Target: rat prostatic steroid-binding protein C1

Target sequence: SQICELVAHETISFLMKSEEELKKELEMYNAPPAAVEAKLEVKRCVDQMSNGDRLVVAETLVYIFLECGVKQWVETYYPEIDFYYDMN

Starting minibinder sequence: EPIPFILLYLLSKKPDEELAKASLEWIFENSTKKEFKAFVKVVRVLAEVLGKSKEHKEKVEKILDEVAKEPFPKE

The two are predicted to dock like this:
């Protein structure tokens, strides 16, 4: 539902957006500067992840999104994720 | 407008346990039990893959148990 969409959006933003794109998005919500900087610190940690770790996280998110029913939302708004597999 | 900060707790070099707990409580209060169980799965997987230490992962589990201890679910 909407909570699943919010969690999916946050996780995908950390994985797929550049640091500058994420900062711009957070500023659109009028987030306090301290909160923006805290989220950017997380983004920098995510950017240090290996490709293998990124793959595990992305696969896990697909399964959870299917359980929450948000797969179409992700494909609509973030087509570059392009999925993993329907063929598990 | 509250945005969950669960990833902030799990991935930050300076984790903020109070912020993580507040985020999980907000999710709990605004979700059904089924939805909250799904979010618990997300948190656990992220902690397993991205967690920095065993103590960190154990703290996340403790916070999850504390949040679920007194359920006030919307039906």
């Amino acid at each position: 539902s909407q909570i699943c969409e919010l969690v999916a959006h946050e996780t995908i933003s950390f994985l797929m957006k550049s640091e500058e794109e994420l900062k711009k998005e957070l500023e659109m919500y009028n987030a306090p500067p301290a909160a923006v900087e805290a989220k950017l610190e997380v983004k920098r940690c995510v950017d240090q992840m290996s490709n293998g770790d990124r793959l595990v996280v992305a696969e896990t998110l697909v399964y959870i999104f299917l359980e929450c029913g948000v797969k179409q939302w992700v494909e609509t708004y973030y087509p570059e994720i392009d999925f993993y597999y329907d063929m598990n | 407008e509250p945005i969950p900060f669960i990833l902030l707790y799990l991935l930050s070099k300076k984790p903020d346990e109070e912020l993580a707990k507040a985020s999980l409580e907000w999710i709990f209060e605004n979700s059904t039990k089924k939805e909250f169980k799904a979010f618990v799965k997300v948190v656990r997987v992220l902690a397993e893959v991205l967690g920095k230490s065993k103590e960190h992962k154990e703290k996340v589990e403790k916070i999850l148990d504390e949040v679920a201890k007194e359920p006030f679910p919307k039906e």

Every structure and every effect on binding described here was computed, not measured.

## Design 1: V49F

V49F left predicted binding as poor as before. Neither valine nor phenylalanine at this position in the binder's second helix gave a reliable model of the complex, so the starting sequence remained the template.

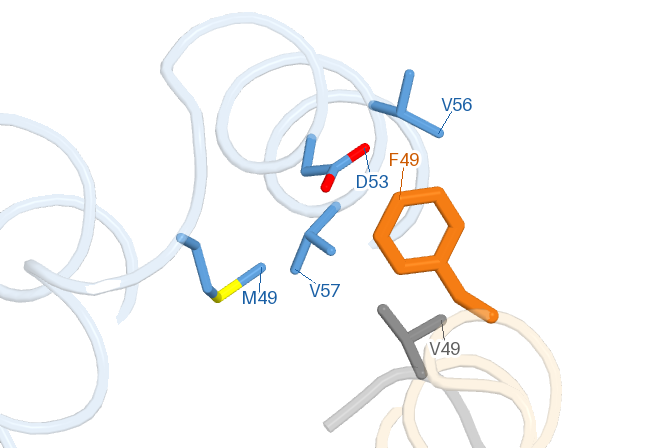
V49F near target Met49, Asp53, Val56 and Val57, with the old side chain gray, the new one orange and target residues blue. These views use one predicted model apiece and draw its polar contacts as dashes; the text follows the consensus of the predictions, so the two can differ.

## Design 2: L8A

With L8A, predicted affinity increased. The binder now adopted a defined placement, with Ala8 of its N-terminal loop against target Ala38 and Lys39. A methyl group probably fitted where leucine was too bulky. This design became the template.

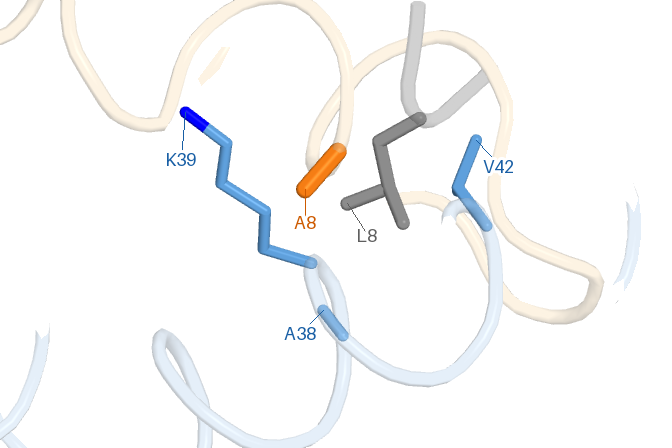
L8A beside target Ala38, Lys39 and Val42.

## Design 3: I6L

I6L was predicted to be harmful and was not retained. Ile6, in the same binder loop, had no consistent target contact, yet with leucine the complex could no longer be modelled reliably. The contacts did not explain why.

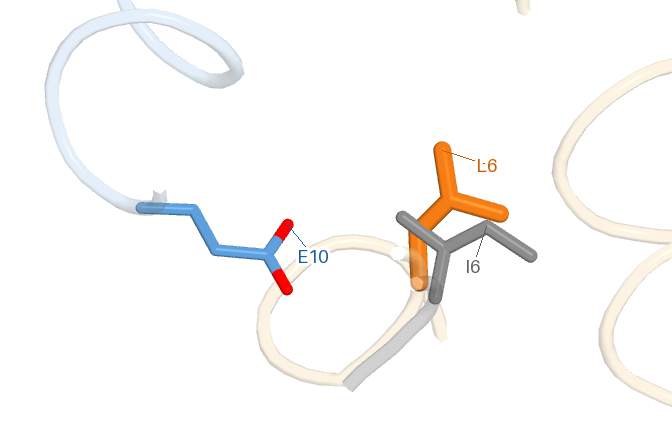
I6L near target Glu10.

## Design 4: I6L, V49A, K74N

Together, I6L, V49A and K74N were predicted to boost binding, and all entered the template. Binder Val49 had rested against target Met49 and Val57, whereas alanine only grazed these and Asp53. Binder positions 6 and 74 made no stable contact before or after, and binder Glu35 left target Cys68. These lighter contacts did not account for the gain, although Leu6 was evidently tolerated in this combination.

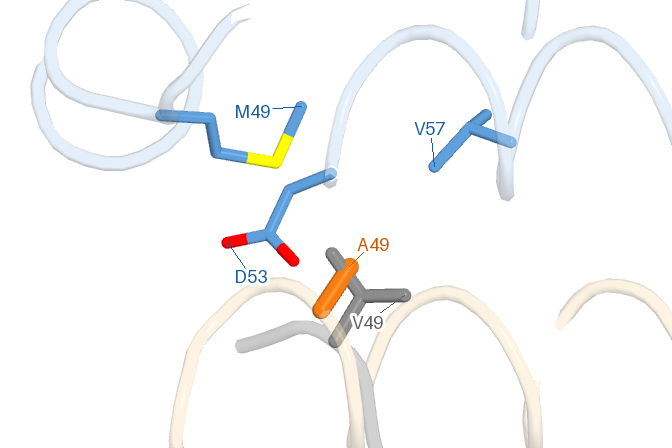
V49A facing target Met49, Asp53 and Val57.

## Design 5: K13P, I27V, V42A

The combination of K13P, I27V and V42A was predicted to be harmless but no better, and the template stood. Binder Pro13 lost lysine's backbone hydrogen bond to target Glu41, and Val27 in helix 1 lost a marginal contact with target Ile3. Shortening binder Val42 exchanged target Thr60 and Ile64 for Phe65. New contacts from binder Glu35 and Ala38 may have compensated.

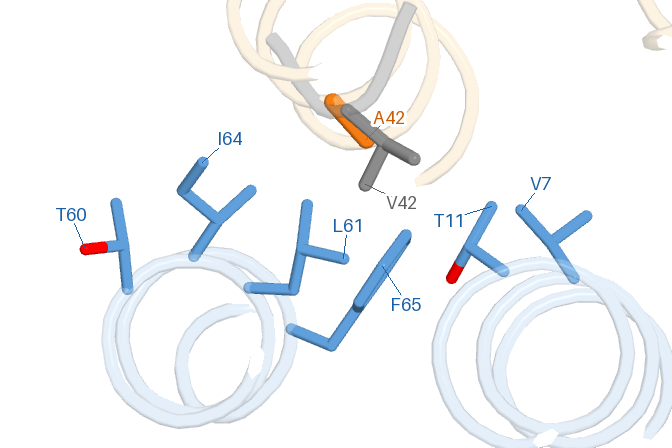
V42A among target Thr60, Leu61, Ile64 and Phe65.

## Design 6: L11W, S12R, K13R

Predicted affinity decreased sharply with L11W, S12R and K13R, which were discarded. The original loop residues had lightly contacted target Ala38 and Val42, with binder Lys13 hydrogen-bonded to target Glu41. No dependable placement remained. Three consecutive large side chains may have crowded this helix face, but their effects were not separable.

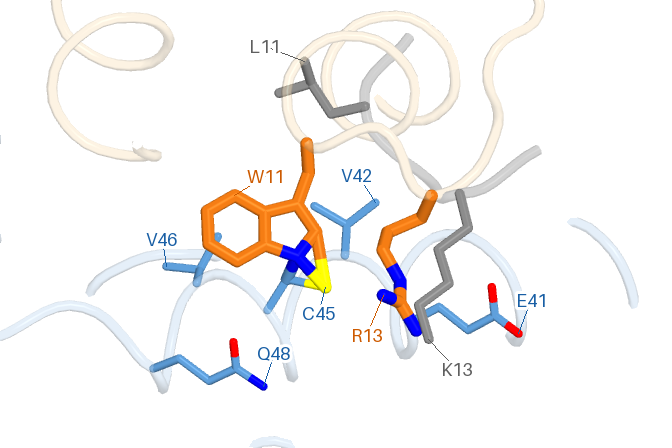
K13R and L11W near target Glu41, Val42 and Cys45.

## Design 7: S12R, L19I, S31A

S12R, L19I and S31A were jointly expected to help and were carried forward. Where serine had only brushed the surface, binder Arg12 lay against target Ala38 and formed a salt bridge with Glu41. Binder position 19 stayed out of contact, position 31 kept touching target Ile3, and binder Phe5 lost target Val36. The new charge pair was the likeliest contributor, though it was not tested alone.

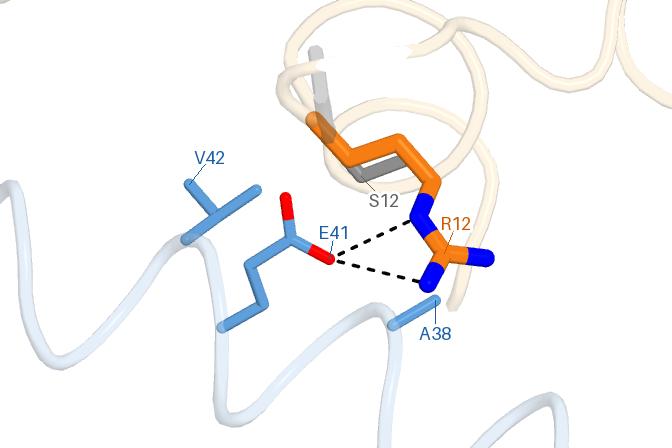
S12R beside target Ala38, Glu41 and Val42.

## Design 8: R12W, E35A, L50M

R12W, E35A and L50M were predicted to diminish binding greatly, leaving the template unchanged. Binder Arg12 had paired with target Glu41, binder Glu35 had hydrogen-bonded to target Ser1, and binder Leu50 had covered target Cys45, Val46 and Met49. No credible complex remained, perhaps because both polar side-chain anchors were removed at once.

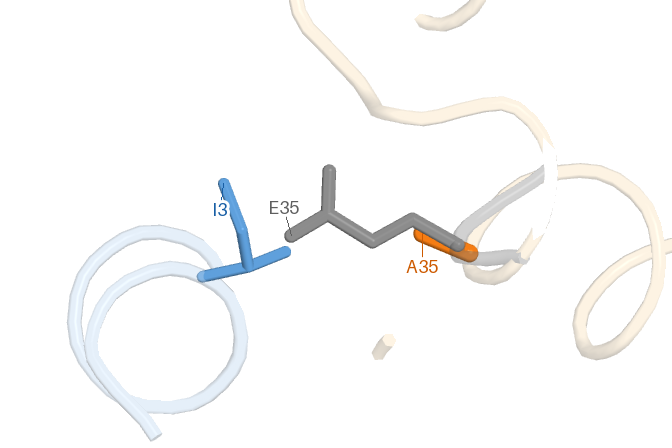
E35A near target Ile3, with the old binder overlaid on the new pose.

## Design 9: R12S, K13P, V42A

R12S, K13P and V42A were expected to hurt severely and were dropped. Binder positions 12 and 13 lost the salt bridge and backbone hydrogen bond to target Glu41, while binder position 42 traded target Val7 and Ile64 for Phe65. New contacts earlier in the loop did not compensate. Because K13P and V42A had been tolerated in design 5, losing arginine was the most plausible cause.

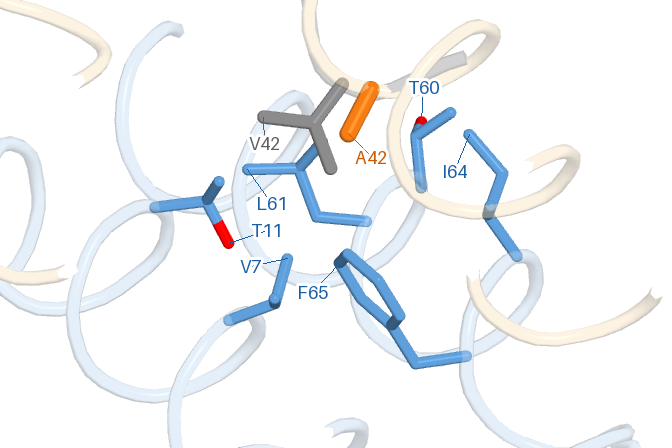
V42A among target Val7, Ile64 and Phe65.

## Design 10: K13P

With K13P alone, predicted affinity increased slightly, giving a new template. Binder Pro13 rested against target Glu41 in place of the backbone hydrogen bond, and binder Lys34 gained a hydrogen bond to the backbone of target Glu67. Proline may have stiffened the loop beside Arg12.

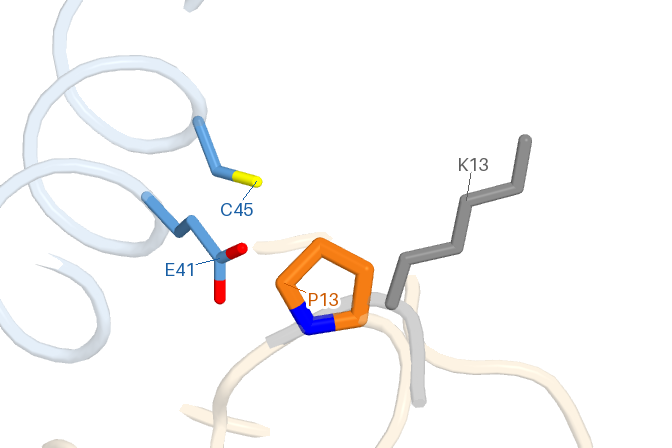
K13P beside target Glu41 and Cys45.

## Design 11: I3A, A47Q, K57R

Predicted affinity was essentially unchanged by I3A, A47Q and K57R, which were not adopted. These binder positions, in the loop, helix 2 and helix 3 respectively, had no persistent target contact in either form. Contacts gained by binder Lys34 and Ala49 may have offset the lost hydrogen bond between binder Pro4 and target Lys39.

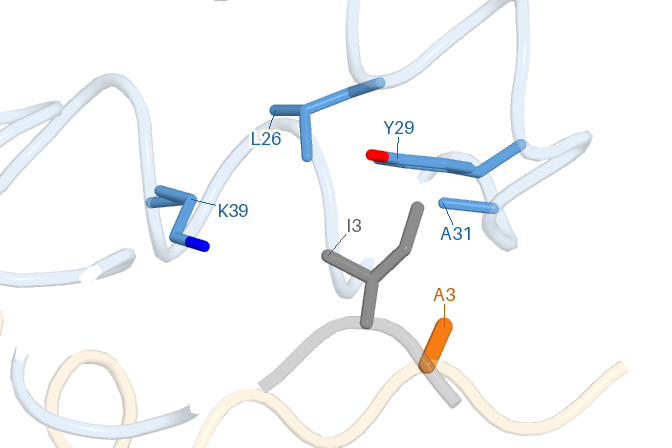
I3A near target Leu26, Tyr29, Ala31 and Lys39.

## Design 12: P4V, P13N, E35L

P4V, P13N and E35L were predicted to be very harmful and were set aside. Binder Pro4 and Pro13 had engaged target Lys39 and Glu41, and binder Glu35 had hydrogen-bonded to the backbone of target Ile3. The placement became uncertain, possibly because the loop loosened without these prolines and leucine's side chain could not hydrogen-bond.

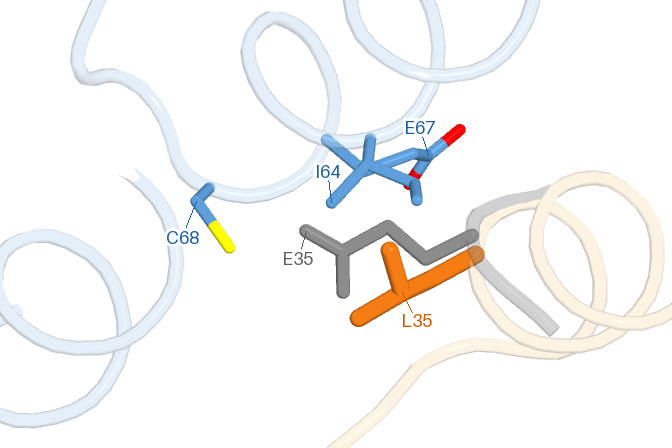
E35L near target Ile64, Glu67 and Cys68, with the old binder overlaid on the new pose.

## Design 13: L6P, R12N, I19R

A large decrease in predicted affinity followed L6P, R12N and I19R, so the template was kept. Binder Asn12 hydrogen-bonded to target Glu41 and the Ala38 backbone but lacked the charge for a salt bridge. Binder Pro6 lost a light contact with target Glu10, and binder Arg19 only skimmed target Ala34. Binder Pro4, Phe5 and Leu7 also lost contacts, suggesting that the new proline distorted the loop.

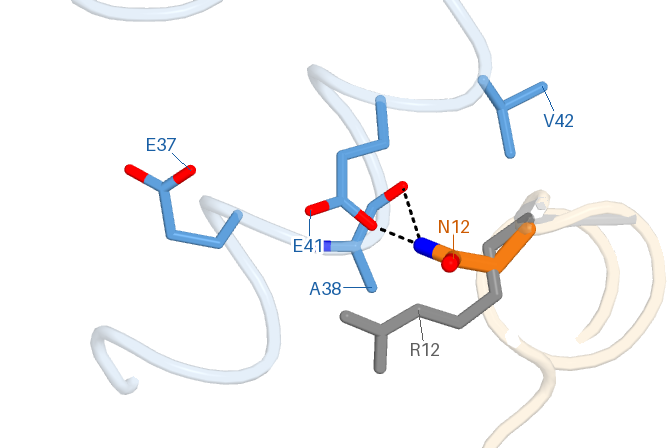
R12N beside target Glu37, Ala38, Glu41 and Val42.

## Design 14: I3A, Y9E, K37E

I3A, Y9E and K37E were predicted to be slightly helpful and joined the template. Binder Tyr9 had leaned on target Ala35 and Ala38, whereas glutamate scarcely reached the latter. Binder positions 3 and 37 remained without stable contacts. Binder Arg12 added packing against target Glu41 while binder Glu35 lost some against target Ser1, leaving the small gain without a clear explanation.

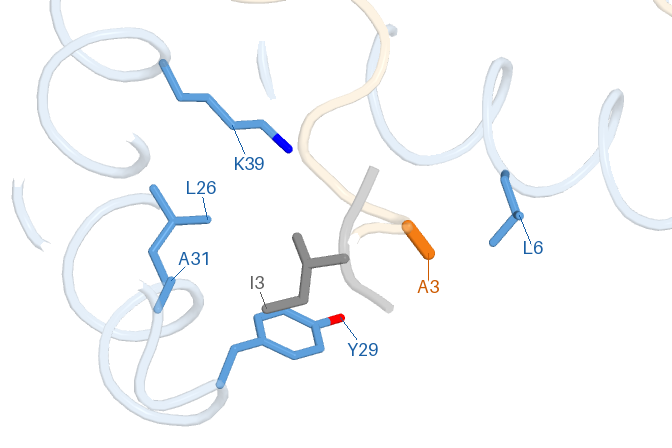
I3A near target Leu6, Leu26, Tyr29 and Lys39.

## Design 15: A38W

A38W was expected to hurt and was not kept. In helix 2, binder Ala38 had touched only target Cys68. Tryptophan also reached target Cys4, Val7, Ile64 and Phe65 and hydrogen-bonded to the Ile64 backbone. However, binder Val42 lost target Leu61 and Ile64, and binder Glu35 lost target Cys4, suggesting that the bulky ring displaced its neighbors.

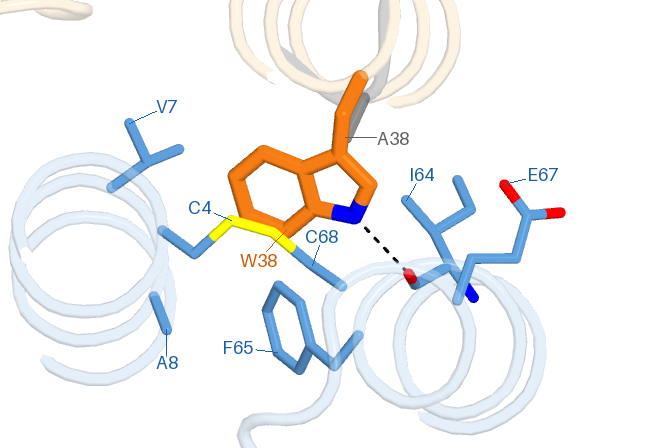
A38W among target Cys4, Val7, Ile64, Phe65 and Cys68.

## Design 16: L6I, R12S, A49V

Predicted affinity decreased steeply with L6I, R12S and A49V, and none was retained. Binder Ile6 preserved the backbone hydrogen bond to target Glu10, and binder Val49 met target Met49, Asp53 and Val56. Binder Ser12, however, lost the salt bridge to target Glu41, and the binder shifted, taking its Phe5 off target Ala31 and Ala35. The missing charge or the added bulk at position 49 may have driven this movement.

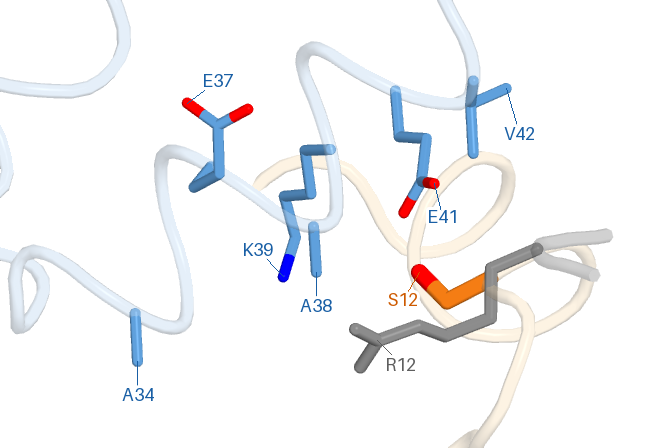
R12S near target Ala38, Lys39, Glu41 and Val42.

## Design 17: F5L, L11M, P13R

F5L, L11M and P13R were predicted to diminish binding severely and were rejected. Binder Phe5 had nestled among target Leu26, Ala31, Ala35 and Lys39, while binder Leu11 and Pro13 contacted target Val42 and Glu41. No reliable complex emerged. Losing the aromatic ring may have mattered, but its effect was not isolated.

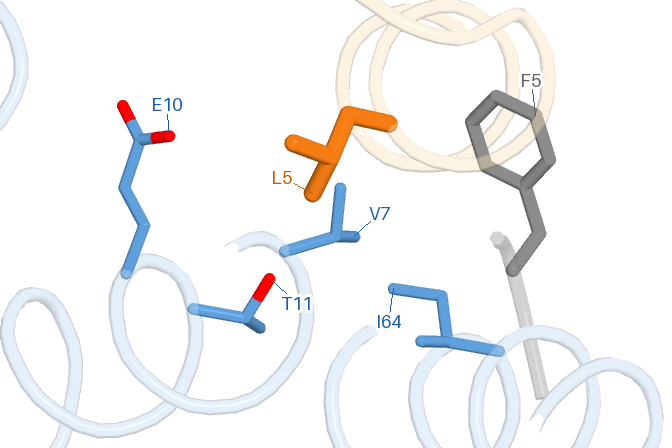
F5L near target Val7, Glu10, Thr11 and Ile64, with the old binder overlaid on the new pose.

## Design 18: L46V

L46V was predicted to be harmful, so the template kept leucine. From helix 2, binder Leu46 had just reached target Thr11, Val57 and Leu61, and the shorter valine did not. Binder Val42 also lost target Phe65, and binder Pro4 its hydrogen bond to target Lys39. Leucine's reach or stronger helix preference may have supported the interface.

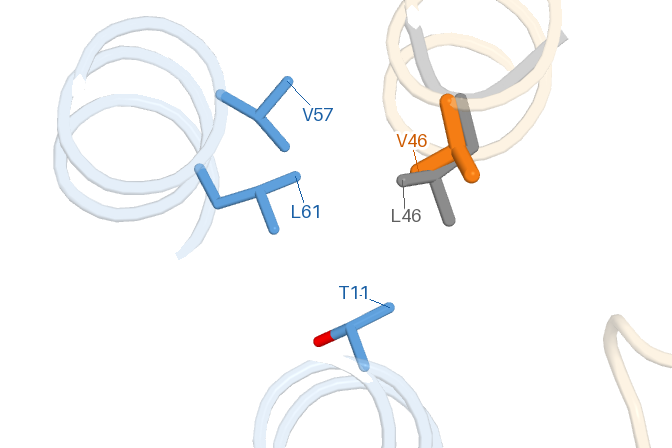
L46V facing target Thr11, Val57 and Leu61.

## Design 19: L6K, L11Y, R12H

L6K, L11Y and R12H were expected to hurt greatly and were not adopted. The replaced loop residues had engaged target Glu10, Val42 and Glu41, respectively, and the new binder could not be placed with confidence. Mostly uncharged histidine was probably a poor substitute in the salt bridge, and tyrosine may have been too large.

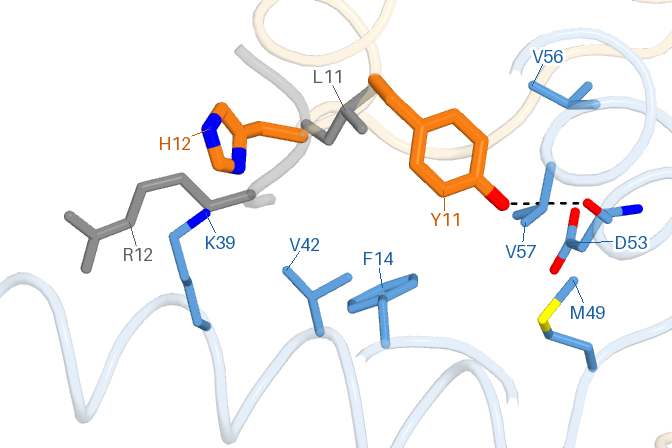
L11Y and R12H with target Phe14, Lys39, Val42 and Met49.

## Final design and target preferences

Design 14 was the best overall, with a confidently modelled interface and far better predicted binding than the start. It carried I3A, I6L, L8A, Y9E, S12R, K13P, L19I, S31A, K37E, V49A and K74N.

Final sequence: EPAPFLLAELLRPKPDEEIAKASLEWIFENATKKEFEAFVKVVRVLAEALGKSKEHKEKVEKILDEVAKEPFPNE

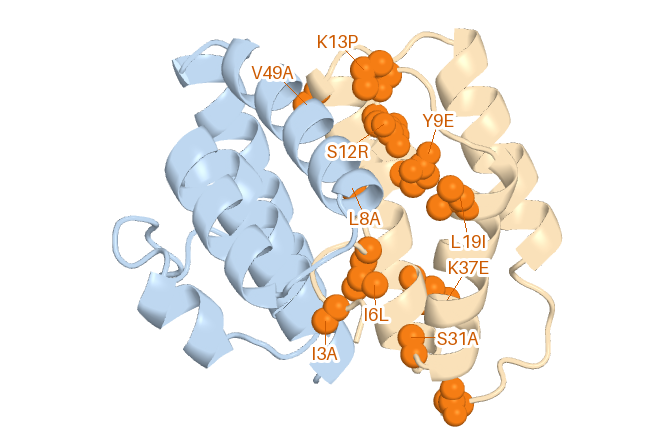
The final complex, with the target pale blue, the binder pale orange and side chains differing from the start as orange spheres.

In the binder's N-terminal loop, the predictions favored a small Ala8 against target Ala38 and Lys39 and, slightly, Pro13, both tested singly. Combined changes pointed to a positively charged Arg12 opposite target Glu41. Hydrophobic binder residues Phe5, Leu7 and Leu11 met target Leu26, Phe14 and Val42, respectively, while the loop's backbone hydrogen-bonded to target Glu10 and Lys39.

Along helix 2, the favored design set nonpolar Phe39, Val42, Val45 and Leu50 against a target surface including Val7, Met49, Leu61 and Ile64. At its edge, binder Glu35 hydrogen-bonded to target Ser1, binder Lys34 and Lys41 engaged target Glu67, and binder Trp26 and Ala31 covered target Ile3.

The predictions disfavored tryptophan at binder position 38, despite its extra contacts, and shortening Leu46 to valine. Every design that replaced binder Phe5, Leu11, Arg12 or Glu35 had much weaker predicted binding, although each also carried other changes.